# Mutating a minibinder against a bacterial lactoylglutathione lyase family enzyme

The target is a bacterial catechol 2,3-dioxygenase-like enzyme of the lactoylglutathione lyase family.

Target sequence: MSESPAPTAGPLPRGIQHIGVTVPDLDAATTFFVEGLGAKVAYDGLTPEDEPREGEEVERQLGLPSGAAIHRQRMIVIGEGPGLEVFEIRGEQRAASGLADFGLNHISLYCDDIEGSLARLVAAGGRPLSEVHGNSRHEDSPGNGSVYVKAPWGMLIELQTIPSGHYYDEDSQAEVWMPSPR

Starting binder: MSLEEERDALKAELREIFAEIVRLSDEGDGDNEPIIDELWDKYVAAAVELIAVSDEIEYRRRNR

A model of the two together, with the target as the first chain:
Amino acid sequence: MSESPAPTAGPLPRGIQHIGVTVPDLDAATTFFVEGLGAKVAYDGLTPEDEPREGEEVERQLGLPSGAAIHRQRMIVIGEGPGLEVFEIRGEQRAASGLADFGLNHISLYCDDIEGSLARLVAAGGRPLSEVHGNSRHEDSPGNGSVYVKAPWGMLIELQTIPSGHYYDEDSQAEVWMPSPR
Amino acid sequence: MSLEEERDALKAELREIFAEIVRLSDEGDGDNEPIIDELWDKYVAAAVELIAVSDEIEYRRRNR
């Protein structure tokens, strides 16, 4: 039996490590994520006791608009997935992205009990756009469900359940992440 | 009534409240906004009950 060589590091990314989210009030948003979605705080990267991050170098390095300042930054984790890097930034803000806007417009969170998850999220201040409804092709297996919910600041959050799994075509090149069994 | 039956009844109640919110919103009459606000309050109250029931079911499952 020949042995396979050990894998080596390559230049390609290995996965989404976190996603950035800017919020108007970090404490209120943290409460929303914790109470509504069971988020846990991993750490604060910038606290009110720190100097804000601002200036021309930060503007260039991070793509901040001129005169904006990062006042707070916190890493949270919801379940098993990658982190959410949450920012509170002083400056001019646009409304949260809608589904038709270019760029990231929502995150999708896998739920075992989507109606229970929805109730928690609404109690924390979320507002659903519809009833729980079925998913489209590839995700429309028995027991599936989806619903989009707006956070208080307008961020779109999708809750999703696919208990019977995805349908993949024979030429599929990847599988979508699913949580570990409970 | 079992906890599971209570949970399912609360879920059905939430679906009914939301359906009424949608119906009133679809009428397109601005006079419905105070009623819709009251319905959201009722939704949240029932959701809090559902959270408590669901947490107790999970507690019993983990502590069997």

All structures and outcomes here are computed predictions of the interface, not measurements.

## Helix 1: positions 11 and 18

The first design makes Lys11→Arg in the binder, replacing a lysine that forms a salt bridge with the target's Asp113 and rests against its Glu115. With arginine installed, the binder is predicted to be far inferior. The complex can no longer be placed reliably, so positive charge alone is apparently not enough here.

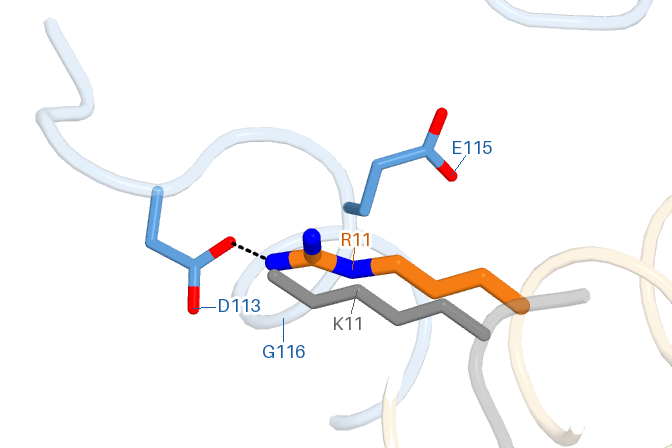
Lys11→Arg beside Asp113, Glu115 and Gly116, with the old side chain gray, the new one orange and target residues blue. Here and below, any dashes link polar atoms that lie close in one sampled model; the text goes by what most predictions agree on, which may be fewer bonds.

Phe18→Met replaces a ring lying against the target's Pro128, Ser130 and Glu131. Introduced into the parent sequence, it produces a predicted gain in binding. Methionine keeps Pro128 and Glu131, while the binder's Val22 picks up Ser130. A flexible side chain may follow this loop better than a rigid ring. This design becomes the parent sequence.

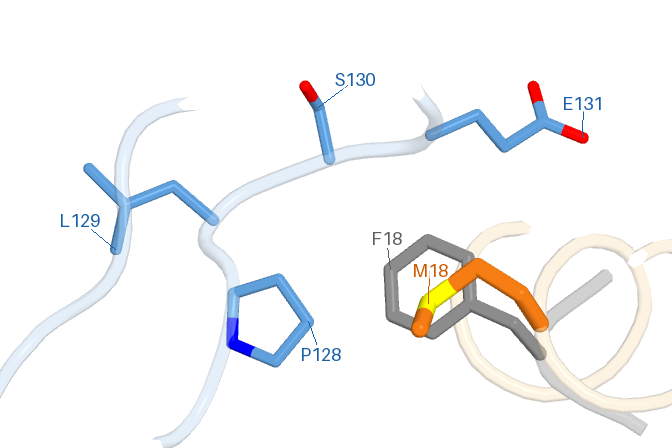
Phe18→Met along target residues Pro128 to Glu131.

## Helix 2: the face toward Ala119 and Val122

Tyr43→Phe and Ala47→Leu come together, at residues touching the target's Val122 and Ala119 respectively. Once both are made, the binder is expected to grip far more loosely than the parent sequence. No dependable bound arrangement emerges. Leucine could crowd the target helix, or the tyrosine hydroxyl could matter, but this pair cannot separate the two.

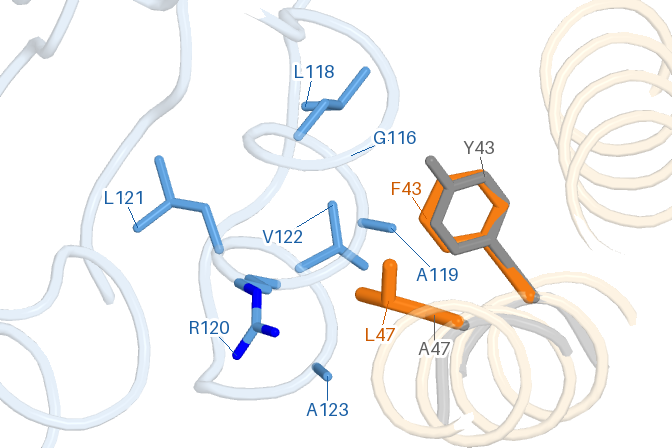
Tyr43→Phe and Ala47→Leu, laid onto the earlier design's pose, near target Ala119, Val122 and Ala123.

Trp40→Met removes a broad ring that covers the target's Val122, Arg127 and Pro128. When it is applied, the modelled binding weakens. Methionine reaches only Pro128, which suggests that a slender chain cannot span this patch.

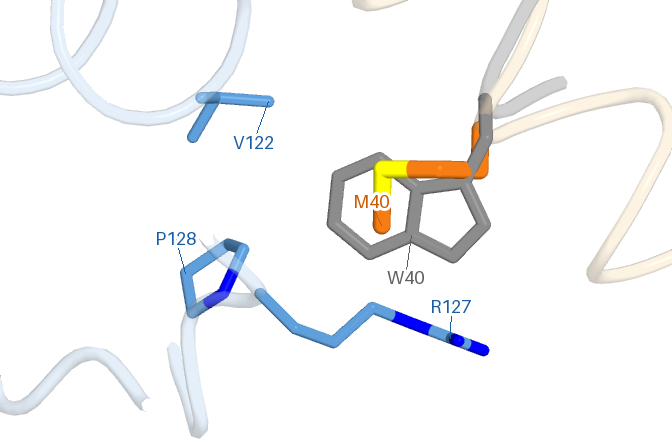
Trp40→Met with target Val122, Arg127 and Pro128.

Trp40→Leu tries a branched side chain in place of the same ring. With leucine installed, the binder is predicted to be inferior. Leucine only grazes the target's Val122, and a new contact between binder Arg15 and target Glu115 does not compensate. Greasiness without a ring's breadth seems insufficient.

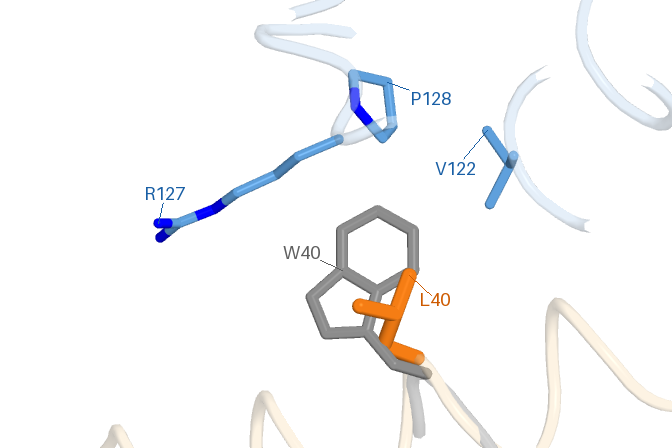
Trp40→Leu with target Val122, Arg127 and Pro128.

Ala47→Val enlarges the methyl group that sits on the target's Ala119. The mutation produces a predicted loss in binding. Yet valine adds the target's Val122 and Ala123, and the binder's Arg15, Tyr43 and Leu50 gain contacts too. The contacts don't explain the loss, though a β-branched residue may fit poorly between close helices.

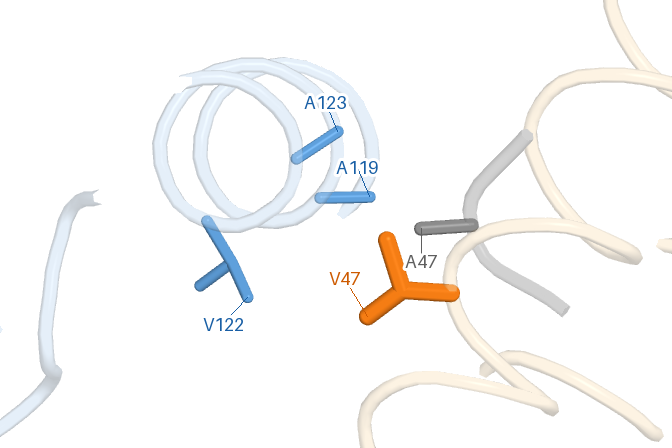
Ala47→Val facing target Ala119, Val122 and Ala123.

Ala47→Asn is paired with Asp55→Ser, changing both that methyl group and the aspartate that forms a salt bridge with the target's Arg120. With both made, the computed grip is far looser. Asparagine hydrogen-bonds to the backbone of target Ala119 and touches Val122, but binder Trp40 loses Val122 and Ser55 finds no lasting partner. Crowding, the missing salt bridge or both could be responsible.

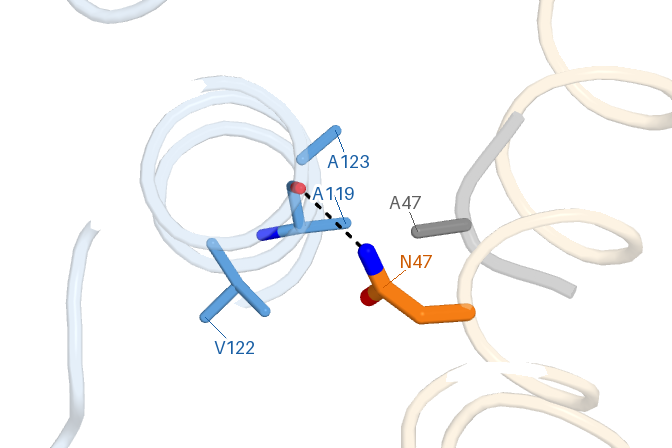
Ala47→Asn facing target Ala119, Val122 and Ala123.

Leu50→Trp enlarges a residue that only brushes the target's Gly116 and Ala119. Predicted binding weakens sharply. Tryptophan presses against both residues, so the loss is not for lack of contact. Its bulk may keep the helices from seating comfortably.

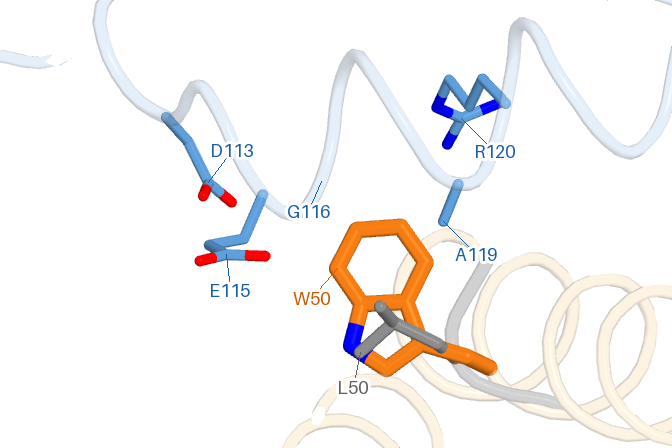
Leu50→Trp near target Glu115, Gly116, Ala119 and Arg120.

Trp40→Tyr comes with Ser54→Leu. The tryptophan covers the target's Val122, Arg127 and Pro128, while the serine has no consistent partner. With both installed, the binder is predicted to be superior. Tyrosine preserves the tryptophan's contacts, and leucine lightly touches the target's Asp113 and Gly116. A smaller ring may fit better, or leucine, a good helix former, may steady the binder; neither can be credited alone. Both mutations join Met18 in the parent sequence.

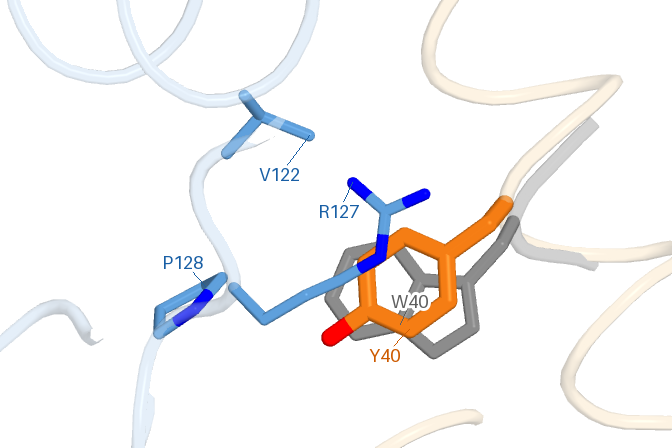
Trp40→Tyr with target Val122, Arg127 and Pro128.

## Positions 11 and 51: facing Asp113 and Arg120

Lys11→Tyr and Ile51→Val alter the lysine paired with the target's Asp113 and the isoleucine lying against its Arg120. Together they produce a large predicted loss in binding. Tyrosine hydrogen-bonds to Asp113 and still touches Glu115, while valine meets the target's Ala119 and Arg120. Contacts shift elsewhere too: binder Tyr40 loses Val122 and Pro128, and binder Val44 loses Ala123. A neutral hydrogen bond may be a poor substitute for the salt bridge.

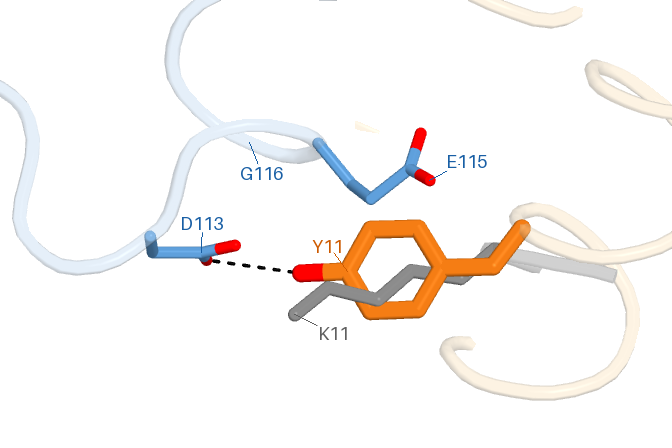
Lys11→Tyr beside target Asp113, Glu115 and Gly116.

Lys11→Phe, again with Ile51→Val, replaces the same partners of the target's Asp113 and Arg120. The binder is expected to hold far more loosely than the parent sequence. Phenylalanine lies against the target's Glu115 and Gly116 but offers Asp113 no polar group. Binder Tyr40 gains a hydrogen bond to the backbone of Pro128 yet loses Val122, and binder Val44 again loses Ala123, suggesting a shifted fit.

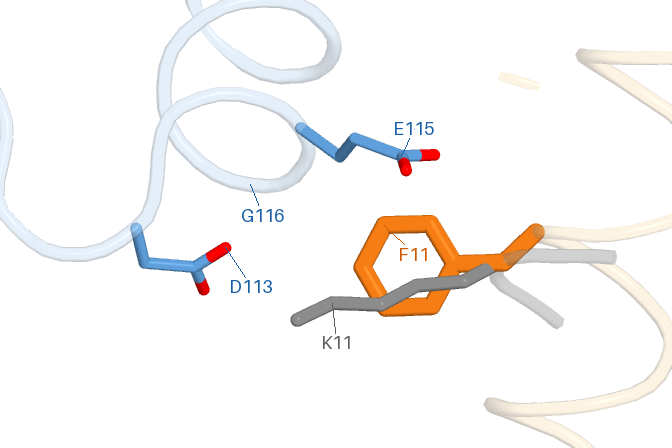
Lys11→Phe beside target Asp113, Glu115 and Gly116.

Lys11→Leu with Ile51→Val tries an aliphatic residue in place of the salt-bridging lysine, while again trimming the isoleucine on the target's Arg120. Binding should weaken greatly, by prediction. Leucine touches only the target's Glu115, and the binder's Tyr40 and Val44 lose contacts as before. These designs all lack the Asp113 salt bridge, but they also share Val51, so either change could drive the losses.

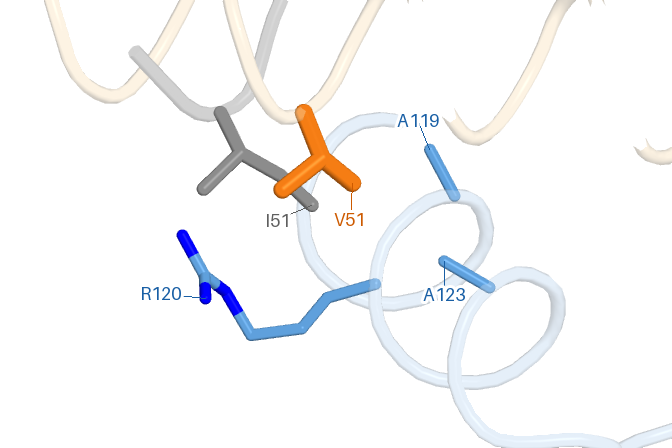
Ile51→Val near target Ala119, Arg120 and Ala123.

## Around the central patch

Ala19→Val enlarges a binder residue that just reaches the target's Glu131. With valine installed, the binder is predicted to be far inferior. Valine makes fuller contact with Glu131, which doesn't account for the drop. Its weaker helix preference, or nonpolar bulk beside a carboxylate, may contribute.

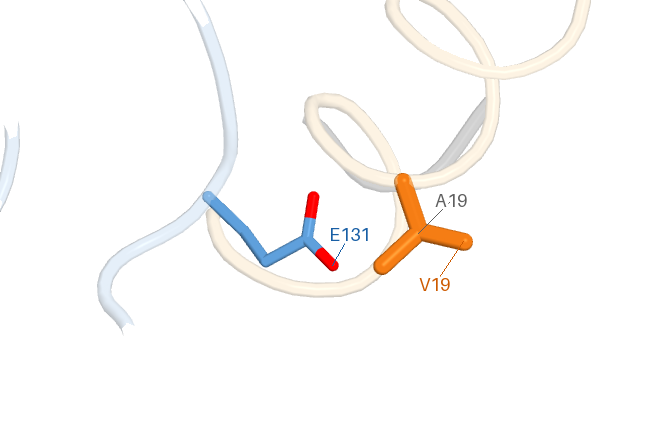
Ala19→Val next to target Glu131.

Asp55→Tyr replaces the binder's salt bridge partner for the target's Arg120. It produces a computed loss in binding. Tyrosine settles on nothing in the target. As the only mutation here, it gives cleaner evidence than the serine design that the charge pair is useful.

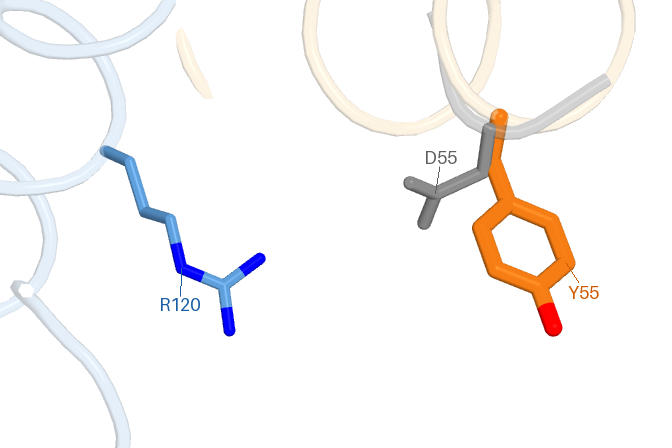
Asp55→Tyr next to target Arg120.

Leu50→Gln puts a polar side chain where leucine skims the target's Gly116 and Ala119. Once it is made, the predicted grip is far looser. Glutamine touches them just as lightly, but the salt bridge from binder Asp55 to target Arg120 disappears. Considering the tryptophan design too, leucine's moderate size and nonpolar surface may help position this stretch of helix.

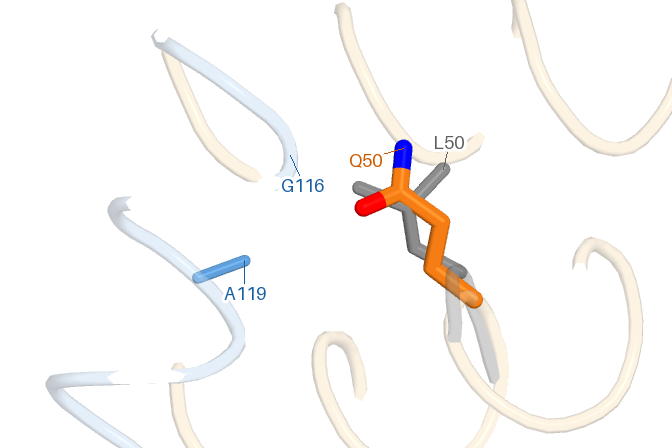
Leu50→Gln facing target Gly116 and Ala119.

Tyr43→Phe, now on its own, removes the hydroxyl from a ring resting on the target's Val122. The modelled binding weakens severely. Phenylalanine still meets Val122, but binder Tyr40 no longer does. The hydroxyl may help organize the neighbouring rings, although no hydrogen bond to the target explains its role. This mutation could also have contributed to the earlier result with Ala47→Leu.

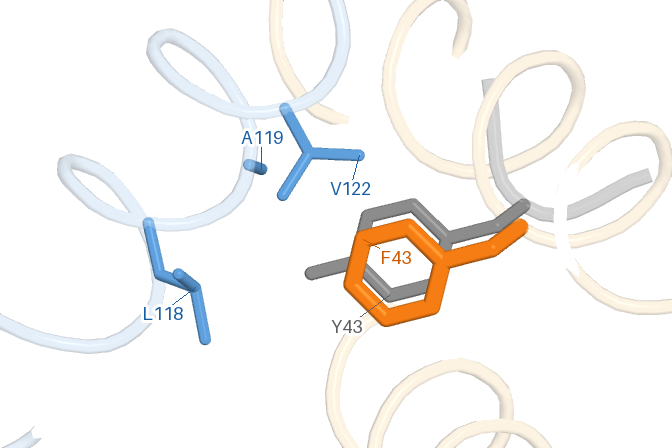
Tyr43→Phe near target Leu118, Ala119 and Val122.

Val22→Asp puts a charge on the binder residue that touches the target's Ser130. With aspartate installed, the binder is expected to be far inferior. It keeps that contact but sits close to the target's Glu131, so repulsion between like charges is the likely cause.

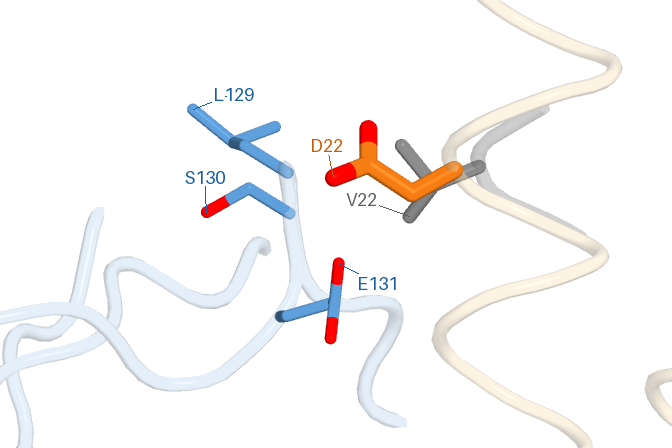
Val22→Asp beside target Leu129, Ser130 and Glu131.

## What the target wants

The best design carries Phe18→Met, Trp40→Tyr and Ser54→Leu. It is predicted to bind far better than the starting binder, with a confidently modelled interface.

Final binder: MSLEEERDALKAELREIMAEIVRLSDEGDGDNEPIIDELYDKYVAAAVELIAVLDEIEYRRRNR

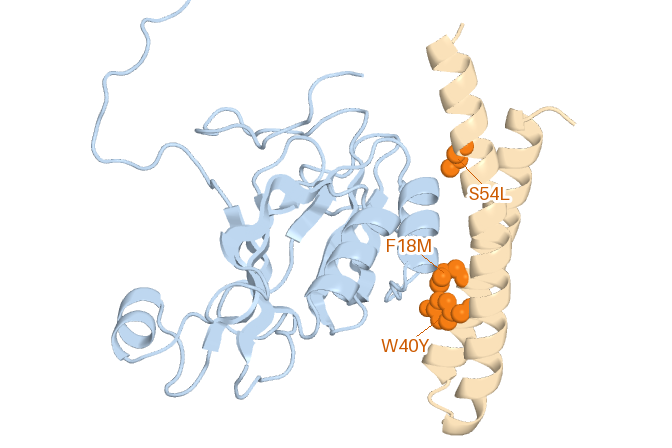
The final complex, with the target pale blue, the binder pale orange and the side chains that differ from the start as orange spheres.

The predictions favor a snug, mostly nonpolar center flanked by salt bridges. The binder's Lys11, Arg15 and Asp55 pair with the target's Asp113, Glu115 and Arg120 respectively. Position 11 appears to need lysine specifically, and position 55 an acid; Arg15 was never varied.

In the center, binder position 40 favors an aromatic ring across the target's Val122, Arg127 and Pro128, and position 43 favors tyrosine with its hydroxyl. Along the target helix, the best design keeps Val44 on Ala123, a small Ala47 on Ala119 and Ile51 on Arg120, with leucines at 50 and 54. Against the target loop from Pro128 to Glu131, flexible Met18 and uncharged Val22 are preferred.

The predictions argue against extra bulk at binder positions 19, 47 and 50, glutamine at 50, and negative charge near the target's Glu131. Added contact is a poor guide by itself, since several larger side chains touch more of this target while lowering predicted binding.